# Mutations in a minibinder against an IS110 family transposase

The target is an IS110 family transposase from Methanomassiliicoccales.

Target sequence: MRIAIGIDLHSKRSVANAVYAEYGDVPERHAKFLREFNEAFSDFPSTPKWFKKMADTLQKHEAWILIENSTKTHDVYWYLTNLGMNVVIAQAQDLYRITKSVKKTDRNDSSELAGYMRRRIHGECEFAECYMPSPEWMTRRELCRGLSAEKDYLAVTKRRIRAHLLLHGIKLTREYGDITCDRALKELADYKDPYLMMQIKYAIDCRKRVDFNERVVEQTFSGMRMYELIHSIPGFGILSAAYFTSLIIDVSRFPNSSSFTASFGVVPKMRSSADSNPNCSTTHRGDEMARYLLMFCVLSHVKHVPKSVVSKMYRRLVAKGKKKREALVAAGRKLLTVVYAVLRDDRMYVADLDELIRSREEEDGQREDLTFEDLSEKEDKFD

Starting binder: MDDFSTDELREIVLRHADDYFRDFLNRFFRRFRKNQFDEDSFSSDYWSRRFRFLLEVFLKVFFS

Structure prediction before any mutation:
């Protein structure tokens, strides 16, 4: 029997509802099973014991389970999937837009999810599914977030040092790109300033943590084809190449450059294929860290490859009077198309790739006009 | 590495860790433990895979 199941998952209690997946009359034997299932799981503890009991009850059937994404969903997804269940995770906002549902009771919520799953089985309902990375991929991603956090602490220390030098009119013997390099820290220490001595201690400790975390990330990702491809693009260092690898996982998830680019949320909400919905049906809140890192990738790329398509675009936009943030976002979208092309073609970055990307854009007549109003409505996050 | 249990891998990592690496490792495990103390216990398989993967990465860093 094919079964559509909705689970309203909460931290302590859950509610499940199962329906026959096929349309038409339900055979009595199946109807009896579904009634008994719905009685047994109408209100149950959100525990592995109870979800295993559910999975064991379903093992002789083809069960399709829909759960809305929440903080607890990732480990429940993998628990049920490892028990052989077919689990689908949906973005809650997307489901409500599709159905235009009004307020429901708790039982109606599980029943409603079962109905969405049934319609989905028949191709009558589409919603954005959450891609659920493996435990190993989630760990790789967390290692990248850890490295980024340590780099942020070091950046704070650098800003504090520079602010103190400015406040006290202290001029160093040279201009340091990295105020926390060994030569710079040695010169700072010679002032015997108590505040600088404290910041020097923080900088040394932060650098040790950054260096160690960077070795961990590099060891984790070195040798992966996707990592090596992204890392070959000027502007993508160890952290940014690793983090984008951990978000993409498999480039085949993205059928085209537009879907790839949109997945990182570099696109303002104006590109709403859901002009029929209050919220975009392909809403891409994206990854805040990905957007943050991408801006630094663009700045580095422009510096090191001044004649690239991306760099020319950035400088042209700035010359036309675009705000720096708006120009960075636009160039970031273009840089993501370079990432996609490198990955799809399975070829290291080279100057020939820039020409190929330009040619494809001319063929596609790509003229997407990004609105910058959404970006200027928010504070400059990249400060 | 497939021949070792997670507890065996943890002992190997801790035996070869210096004080700085041990402190880093403990900070990282505390973050995983915070996620593990979710009020359900779904974590036994999911978090075990994450923890074992982390130990394997650290062994590679330490012995490379």
């Amino acid at each position: 029997m094919r079964i559509a199941i909705g689970i309203d998952l909460h931290s302590k209690r859950s509610v499940a509802n199962a329906v026959y997946a096929e349309y038409g009359d339900v055979p009595e034997r199946h109807a009896k099973f579904l009634r008994e299932f719905n009685e047994a799981f109408s209100d149950f503890p959100s525990t592995p014991k109870w979800f295993k009991k559910m999975a064991d009850t379903l093992q002789k059937h083809e069960a399709w389970i829909l759960i809305e994404n929440s903080t607890k969903t990732h480990d429940v997804y993998w628990y049920l999937t490892n028990l052989g269940m077919n689990v689908v995770i949906a973005q809650a906002q997307d489901l409500y837009r599709i159905t235009k549902s009004v307020k429901k009771t708790d039982r109606n919520d599980s029943s409603e999810l079962a109905g969405y799953m049934r319609r989905r089985i028949h191709g009558e309902c589409e919603f954005a599914e959450c891609y659920m990375p493996s435990p190993e991929w989630m760990t790789r991603r967390e290692l990248c977030r850890g490295l980024s956090a340590e780099k942020d602490y070091l950046a704070v220390t650098k800003r504090r040092i520079r602010a103190h030098l400015l406040l006290h009119g202290i001029k160093l013997t040279r201009e340091y790109g990295d105020i926390t390099c060994d030569r710079a820290l040695k010169e700072l220490a010679d002032y015997k300033d108590p505040y600088l001595m404290m910041q020097i201690k923080y900088a040394i400790d932060c650098r040790k943590r950054v260096d160690f975390n960077e070795r961990v990330v590099e060891q984790t990702f070195s040798g992966m084809r996707m990592y090596e491809l992204i890392h070959s693009i000027p502007g993508f260092g160890i952290l940014s190449a690793a983090y984008f690898t951990s978000l993409i996982i498999d480039v085949s998830r993205f059928p085209n450059s537009s879907s790839f680019t949109a997945s990182f949320g570099v696109v303002p909400k104006m590109r709403s294929s859901a002009d029929s919905n209050p919220n975009c049906s392909t809403t891409h809140r994206g990854d805040e860290m990905a957007r943050y890192l991408l801006m630094f990738c663009v700045l580095s790329h422009v510096k090191h490859v001044p004649k690239s398509v991306v760099s020319k675009m950035y400088r042209r936009l700035v010359a036309k009077g675009k705000k720096k943030r708006e120009a960075l976002v636009a160039a970031g979208r273009k840089l993501l198309t370079v990432v996609y092309a490198v990955l799809r073609d399975d070829r290291m970055y080279v100057a020939d790739l820039d020409e190929l990307i330009r040619s494809r854009e001319e063929e596609d007549g790509q003229r997407e006009d990004l609105t910058f109003e959404d970006l200027s409505e928010k504070e400059d996050k990249f400060d | 590495m497939d021949d070792f249990s997670t507890d065996e891998l943890r002992e190997i990592v801790l035996r070869h860790a210096d004080d700085y690496f041990r402190d880093f490792l403990n900070r990282f495990f505390r973050r995983f433990r915070k996620n593990q103390f979710d009020e359900d216990s779904f974590s036994s398989d999911y978090w075990s895979r994450r923890f074992r993967f982390l130990l394997e990465v650290f062994l590679k860093v330490f012995f490379s």

All structures and outcomes here are computed predictions, untested by experiment.

## Phenylalanine 42 to leucine

The binder's loop residue Phe42 rests against the target's Ser46, Thr47, Pro48, Phe51, Lys72, Asp75, Val76 and Tyr79. Carrying leucine here, the binder is predicted to attach about as firmly as the starting design.

Leucine gives up Ser46, Lys72 and Asp75, and the binder's Asp45 loses its hydrogen bond to target Asn82. The remaining, largely hydrophobic contacts appear sufficient. The starting design stays.

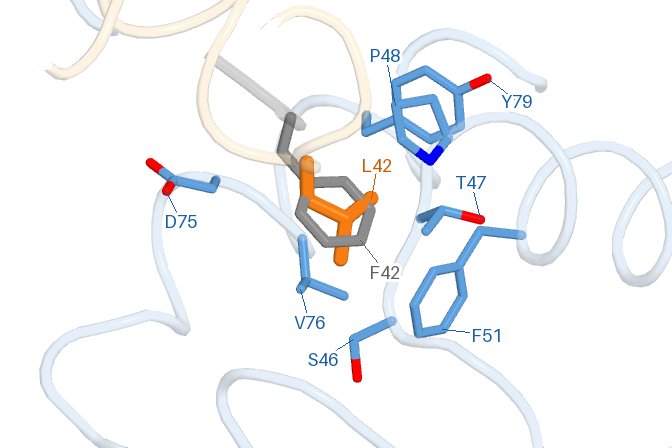
Phenylalanine 42 to leucine near target Pro48, Phe51, Val76 and Tyr79, with the old side chain gray, the new one orange and target residues blue. The close-ups each come from a single predicted structure, whose polar contacts are dashed; a bond that most other predictions lack is treated as absent in the text.

## Arginine 50 to valine

Arg50, in the binder's third helix, touches target Pro135 and Met138 and hydrogen-bonds to Thr139. For the valine variant, predicted binding is level with the best design so far.

Valine reaches only Pro135, and the binder's Tyr46 leaves target Trp78. Arginine's hydrogen bond seems dispensable in this setting, but the mutation is not kept.

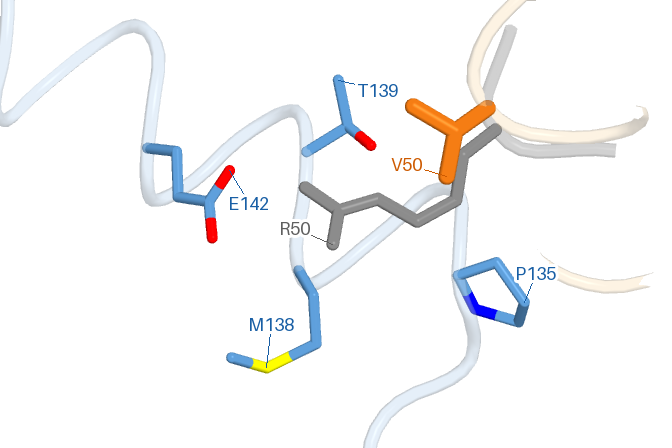
Arginine 50 to valine, with target Pro135, Met138, Thr139 and Glu142.

## Arginine 31 to lysine, glutamate 39 to asparagine, arginine 50 to lysine

The binder's Arg31, in the second helix, grazes target Glu142, Glu39 in the loop has no lasting contact, and Arg50 sits as before. This variant is expected to keep roughly the same affinity.

Neither Lys31 nor Asn39 engages the target. Lys50 retains Pro135 and forms a salt bridge with Glu142, perhaps offsetting the loss of Met138 and Thr139. None is carried forward.

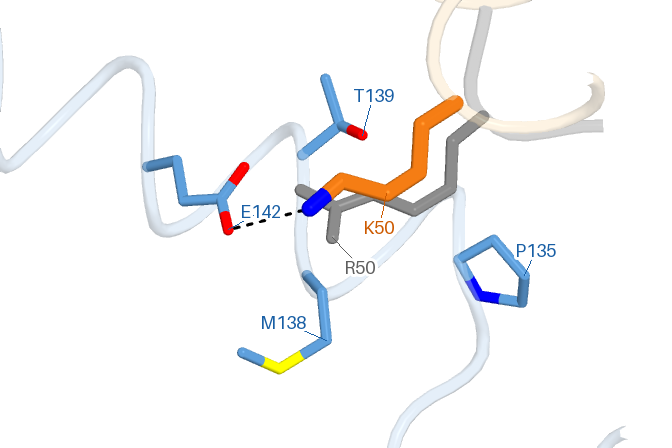
Arginine 50 to lysine, with target Pro135, Met138, Thr139 and Glu142.

## Tyrosine 46 to phenylalanine

Tyr46, in the binder's third helix, lies against target His74, Trp78 and Pro135. With phenylalanine, the modelled binder holds on about as firmly.

The ring keeps His74 and Pro135 but loses Trp78, suggesting that it matters more than the hydroxyl. Tyrosine stays.

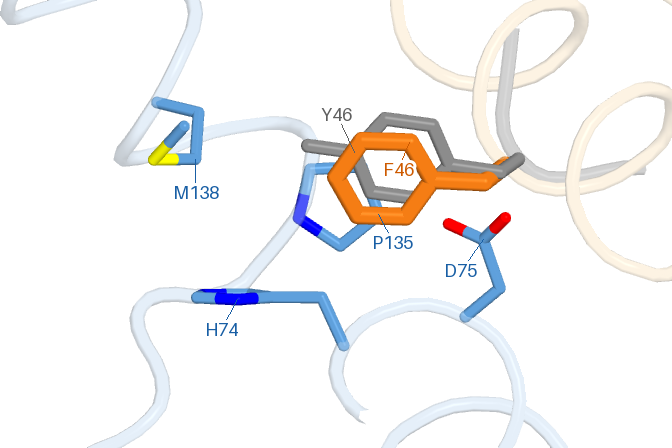
Tyrosine 46 to phenylalanine near target His74, Asp75, Pro135 and Met138, with the old binder laid onto the new pose.

## Arginine 27 to asparagine, phenylalanine 42 to serine, phenylalanine 53 to arginine

The binder's Arg27, in the second helix, makes no stable contact. Phe42 covers the target patch around Phe51, and Phe53, in the third helix, meets target Glu136, Thr139, Arg140 and Thr220. The predicted result is a large loss against the best design so far.

The variant has no reliable placement on the target. Replacing both buried-looking rings with polar side chains plausibly removes too much packing, though no single mutation can be blamed. All are dropped.

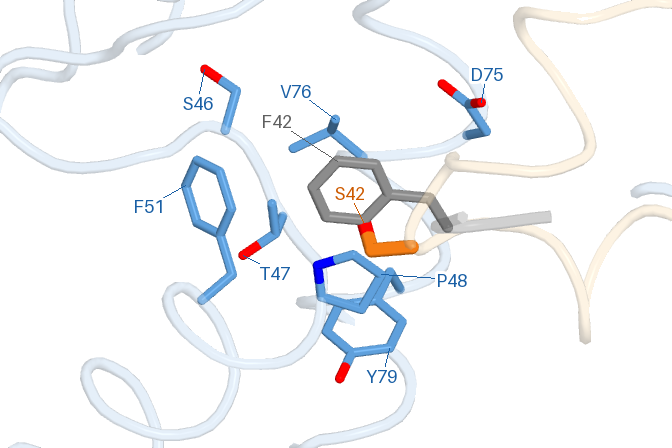
Phenylalanine 42 to serine near target Pro48, Phe51, Val76 and Tyr79, with the variant laid onto the earlier design's pose.

## Arginine 50 to phenylalanine

The binder's Arg50 again starts against target Pro135, Met138 and Thr139. The phenylalanine variant is predicted to lose affinity.

The ring touches only Thr139. Binder Tyr46 leaves target His74 and Trp78, and binder Asp45 loses Asn82, although binder Leu25 and Val57 gain target Phe212 and Val216, respectively. Since valine is tolerated, the trouble is probably a bulky ring shifting the helix. Arginine stays.

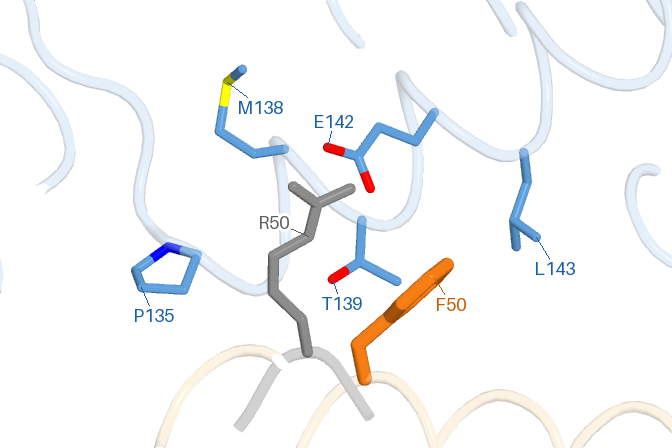
Arginine 50 to phenylalanine, with target Pro135, Met138, Thr139, Glu142 and Leu143.

## Phenylalanine 24 to methionine

Phe24, in the binder's second helix, only brushes target Asn213. Carrying methionine, the binder is predicted to attach more firmly.

Methionine's contact is just as faint, so the contacts do not explain the gain. A flexible side chain may fit better within the binder. This becomes the best design so far.

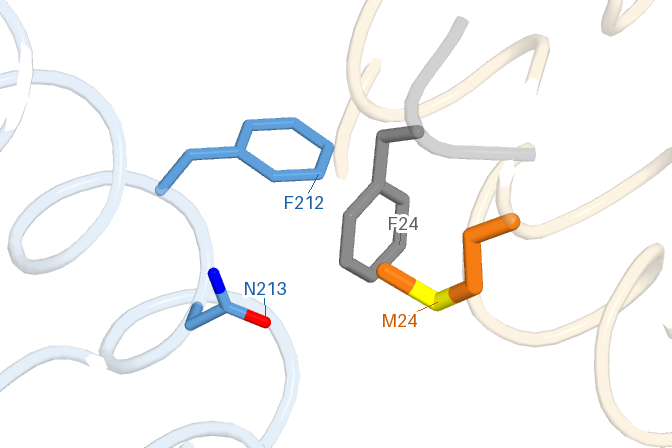
Phenylalanine 24 to methionine, with target Phe212 and Asn213.

## Phenylalanine 21 to glutamine

In the same binder helix, Phe21 leans on target Phe212. For the glutamine variant, computed binding shows a large gain over the best design so far.

Glutamine still touches Phe212. In the binder's third helix, Arg49 gains packing with target Glu136, and Val57 with Val216 and Gln219. The slimmer, polar side chain may let that helix settle closer. Gln21 is carried forward with Met24.

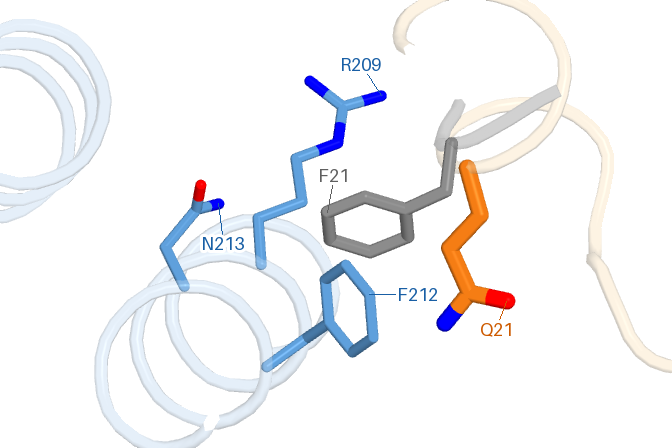
Phenylalanine 21 to glutamine, with target Arg209, Phe212 and Asn213.

## Lysine 34 to arginine

Lys34, in the binder's second helix, has no persistent target contact. The arginine variant is expected to keep about the same affinity.

Arginine keeps the charge and likewise stays clear of the target, which probably explains the tie. Lysine remains.

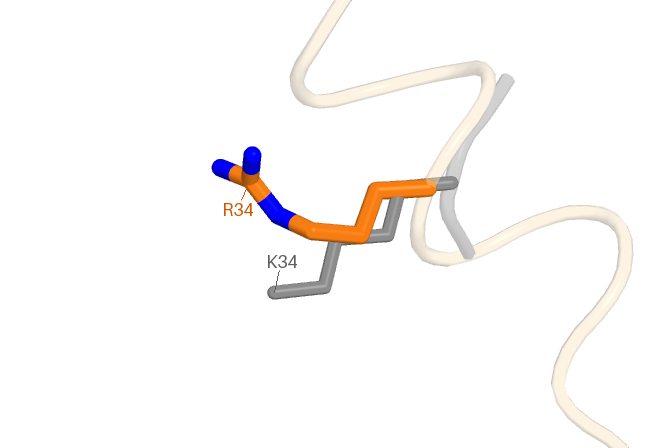
Lysine 34 to arginine, with no target residue close enough to draw.

## Valine 57 to isoleucine

The binder's Val57 nestles against target Val216, Gln219 and Thr220. With isoleucine, attachment is predicted to be about equally firm.

Isoleucine meets the same residues, while binder Arg49 loses its packing with target Glu136. The site seems to accept the extra carbon without rewarding it, and valine stays.

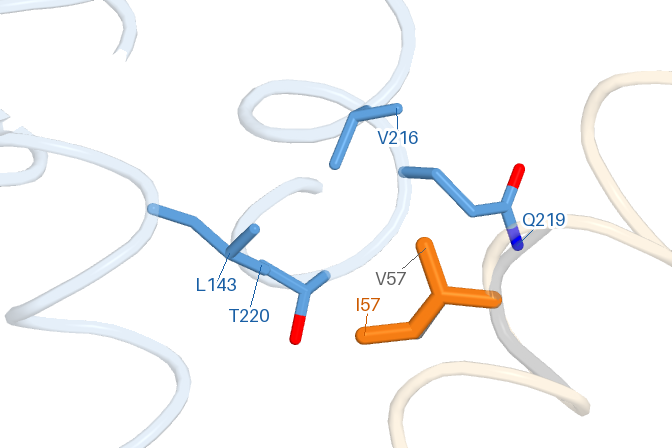
Valine 57 to isoleucine, with target Leu143, Val216, Gln219 and Thr220.

## Arginine 33 to leucine

Arg33, in the binder's second helix, does not consistently touch the target. Modelled binding of the leucine variant is on a par with the best design so far.

Leucine makes no lasting contact either, and binder Arg49 again loses packing with target Glu136. The charge at 33 appears unimportant, and the mutation is not kept.

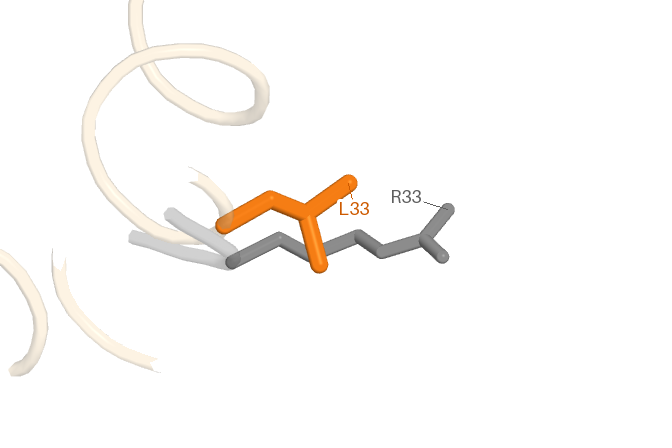
Arginine 33 to leucine, with no target residue close enough to draw.

## Lysine 60 to serine

Lys60, near the end of the binder's third helix, rests on target Gln219. The serine variant should, by prediction, roughly keep its affinity.

Serine still touches Gln219, though binder Asp45 loses its bond to target Asn82. Neither length nor charge seems necessary here. Lysine stays.

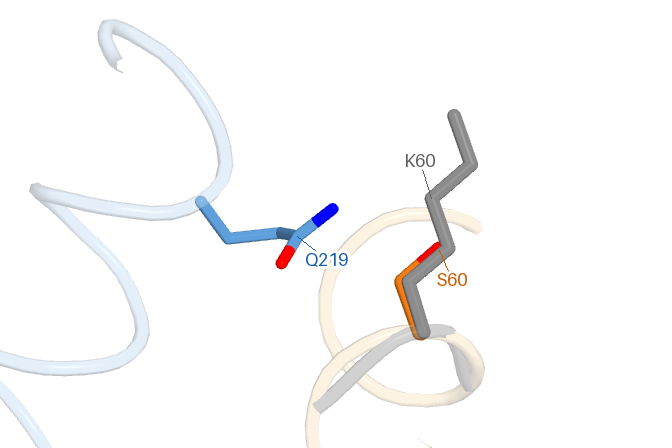
Lysine 60 to serine, with target Gln219.

## Phenylalanine 42 to leucine, serine 43 to proline, phenylalanine 58 to isoleucine

In the binder's loop, Phe42 covers its hydrophobic patch and Ser43 hydrogen-bonds to target Asp75. Phe58, in the third helix, touches target Phe212 and Val216. Carrying these mutations, the binder is predicted to attach less firmly.

Leu42 and Pro43 lose steady contact, and Ile58 keeps only Phe212. Binder Phe37 and Tyr46 gain target Pro48 and Asp75, respectively, but binder Phe28 leaves Thr139, and both Asp45 and Arg49 lose Asn82. Leu42 alone was tolerated earlier, so proline may be distorting the loop, although its effect is not isolated. All are discarded.

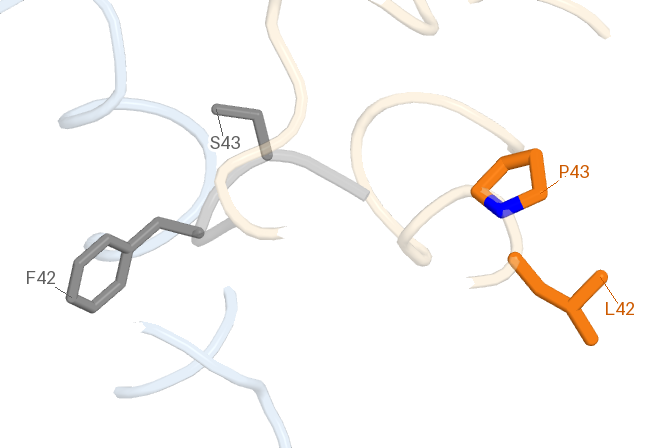
Phenylalanine 42 to leucine and serine 43 to proline, with the old binder laid onto the new pose and no target residue close enough to draw.

## Leucine 25 to isoleucine, glutamate 39 to proline, serine 43 to alanine

The binder's Leu25, in the second helix, has no regular contact, Glu39 skims target Pro48, and Ser43 bonds to target Asp75. The predicted result is a gain over the best design so far.

Ile25 remains clear of the target, Pro39 still skims Pro48, and Ala43 only grazes Asp75. No new contact accounts for the gain. Proline might steady the loop, but the credit belongs to the set, which is carried forward.

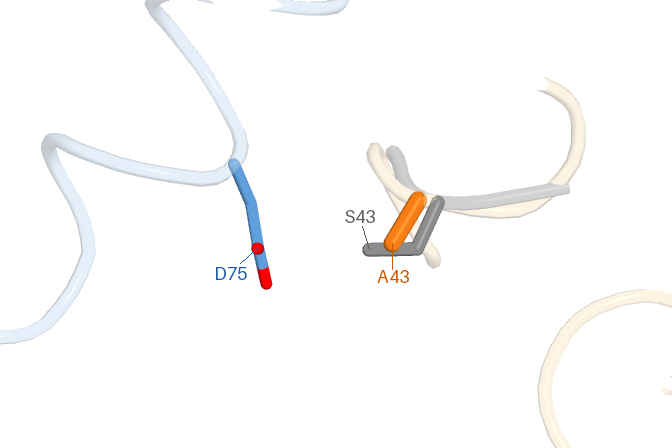
Serine 43 to alanine, with target Asp75.

## Arginine 50 to isoleucine

The binder's Arg50 now touches target Pro135 and Met138, hydrogen-bonds to Thr139 and the Met138 backbone, and forms a salt bridge with Glu142. The isoleucine variant is expected to lose affinity.

Isoleucine packs against Pro135 and Thr139 without those polar bonds. Binder Tyr46 trades target His74 and Trp78 for a hydrogen bond to Asp75. Binder Phe28 leaves target Thr139, while Leu54 gains it and Phe53 gains Thr220. Valine was tolerated in the starting design, so the likely cost is isoleucine's extra bulk, arginine's now richer bonding, or both. Arginine stays.

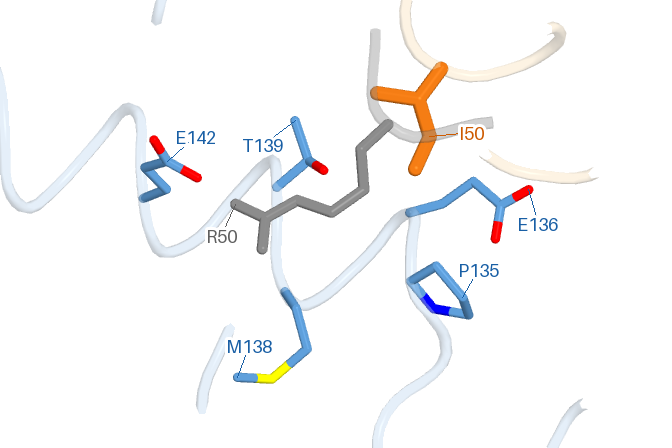
Arginine 50 to isoleucine, with target Pro135, Glu136, Met138, Thr139 and Glu142.

## What the predictions favor

The best design overall carries Gln21, Met24, Ile25, Pro39 and Ala43. It is predicted to bind far better than the start, with a confidently modelled interface.

Final binder: MDDFSTDELREIVLRHADDYQRDMINRFFRRFRKNQFDPDSFASDYWSRRFRFLLEVFLKVFFS

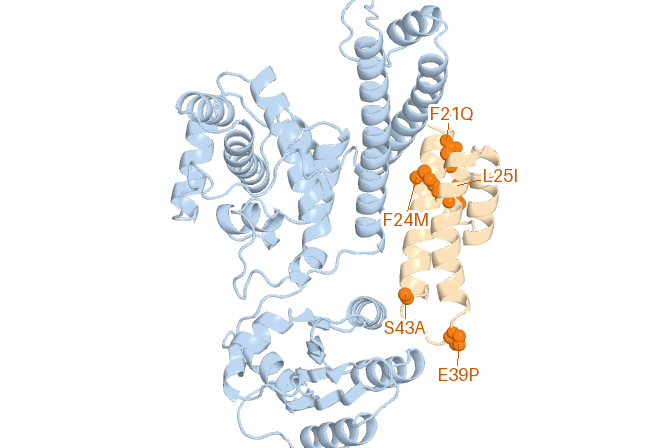
The final complex, with the target pale blue, the binder pale orange and side chains that differ from the start as orange spheres.

The predictions favor a hydrophobic side chain at binder position 42, facing target Pro48, Phe51, Val76 and Tyr79, and an aromatic ring at 46, beside His74 and Pro135. The binder's third helix supplies further packing through Phe53, Leu54, Val57, Phe58, Val61 and Phe62, along the target from Thr139 and Leu143 to Phe212, Val216 and Gln219. Most of these helix positions were never varied alone.

Positive binder side chains suit the target's acidic residues: Arg49 pairs with Glu136, and Arg31 and Arg50 with Glu142. Binder Tyr20 adds hydrogen bonds to target Glu150 and Asn213. Nearby, glutamine at 21 and methionine at 24 are favored over phenylalanine, and the loop does well with Pro39 and Ala43 in combination with Ile25. Binder positions 33, 34 and 60 tolerate the substitutions tried.

The predictions argue against phenylalanine or isoleucine at 50, both of which pull binder Tyr46 away from target His74 and Trp78. On the weaker evidence of combined mutations, they also discourage making 42 and 53 polar together, or joining Pro43 with Leu42 and Ile58.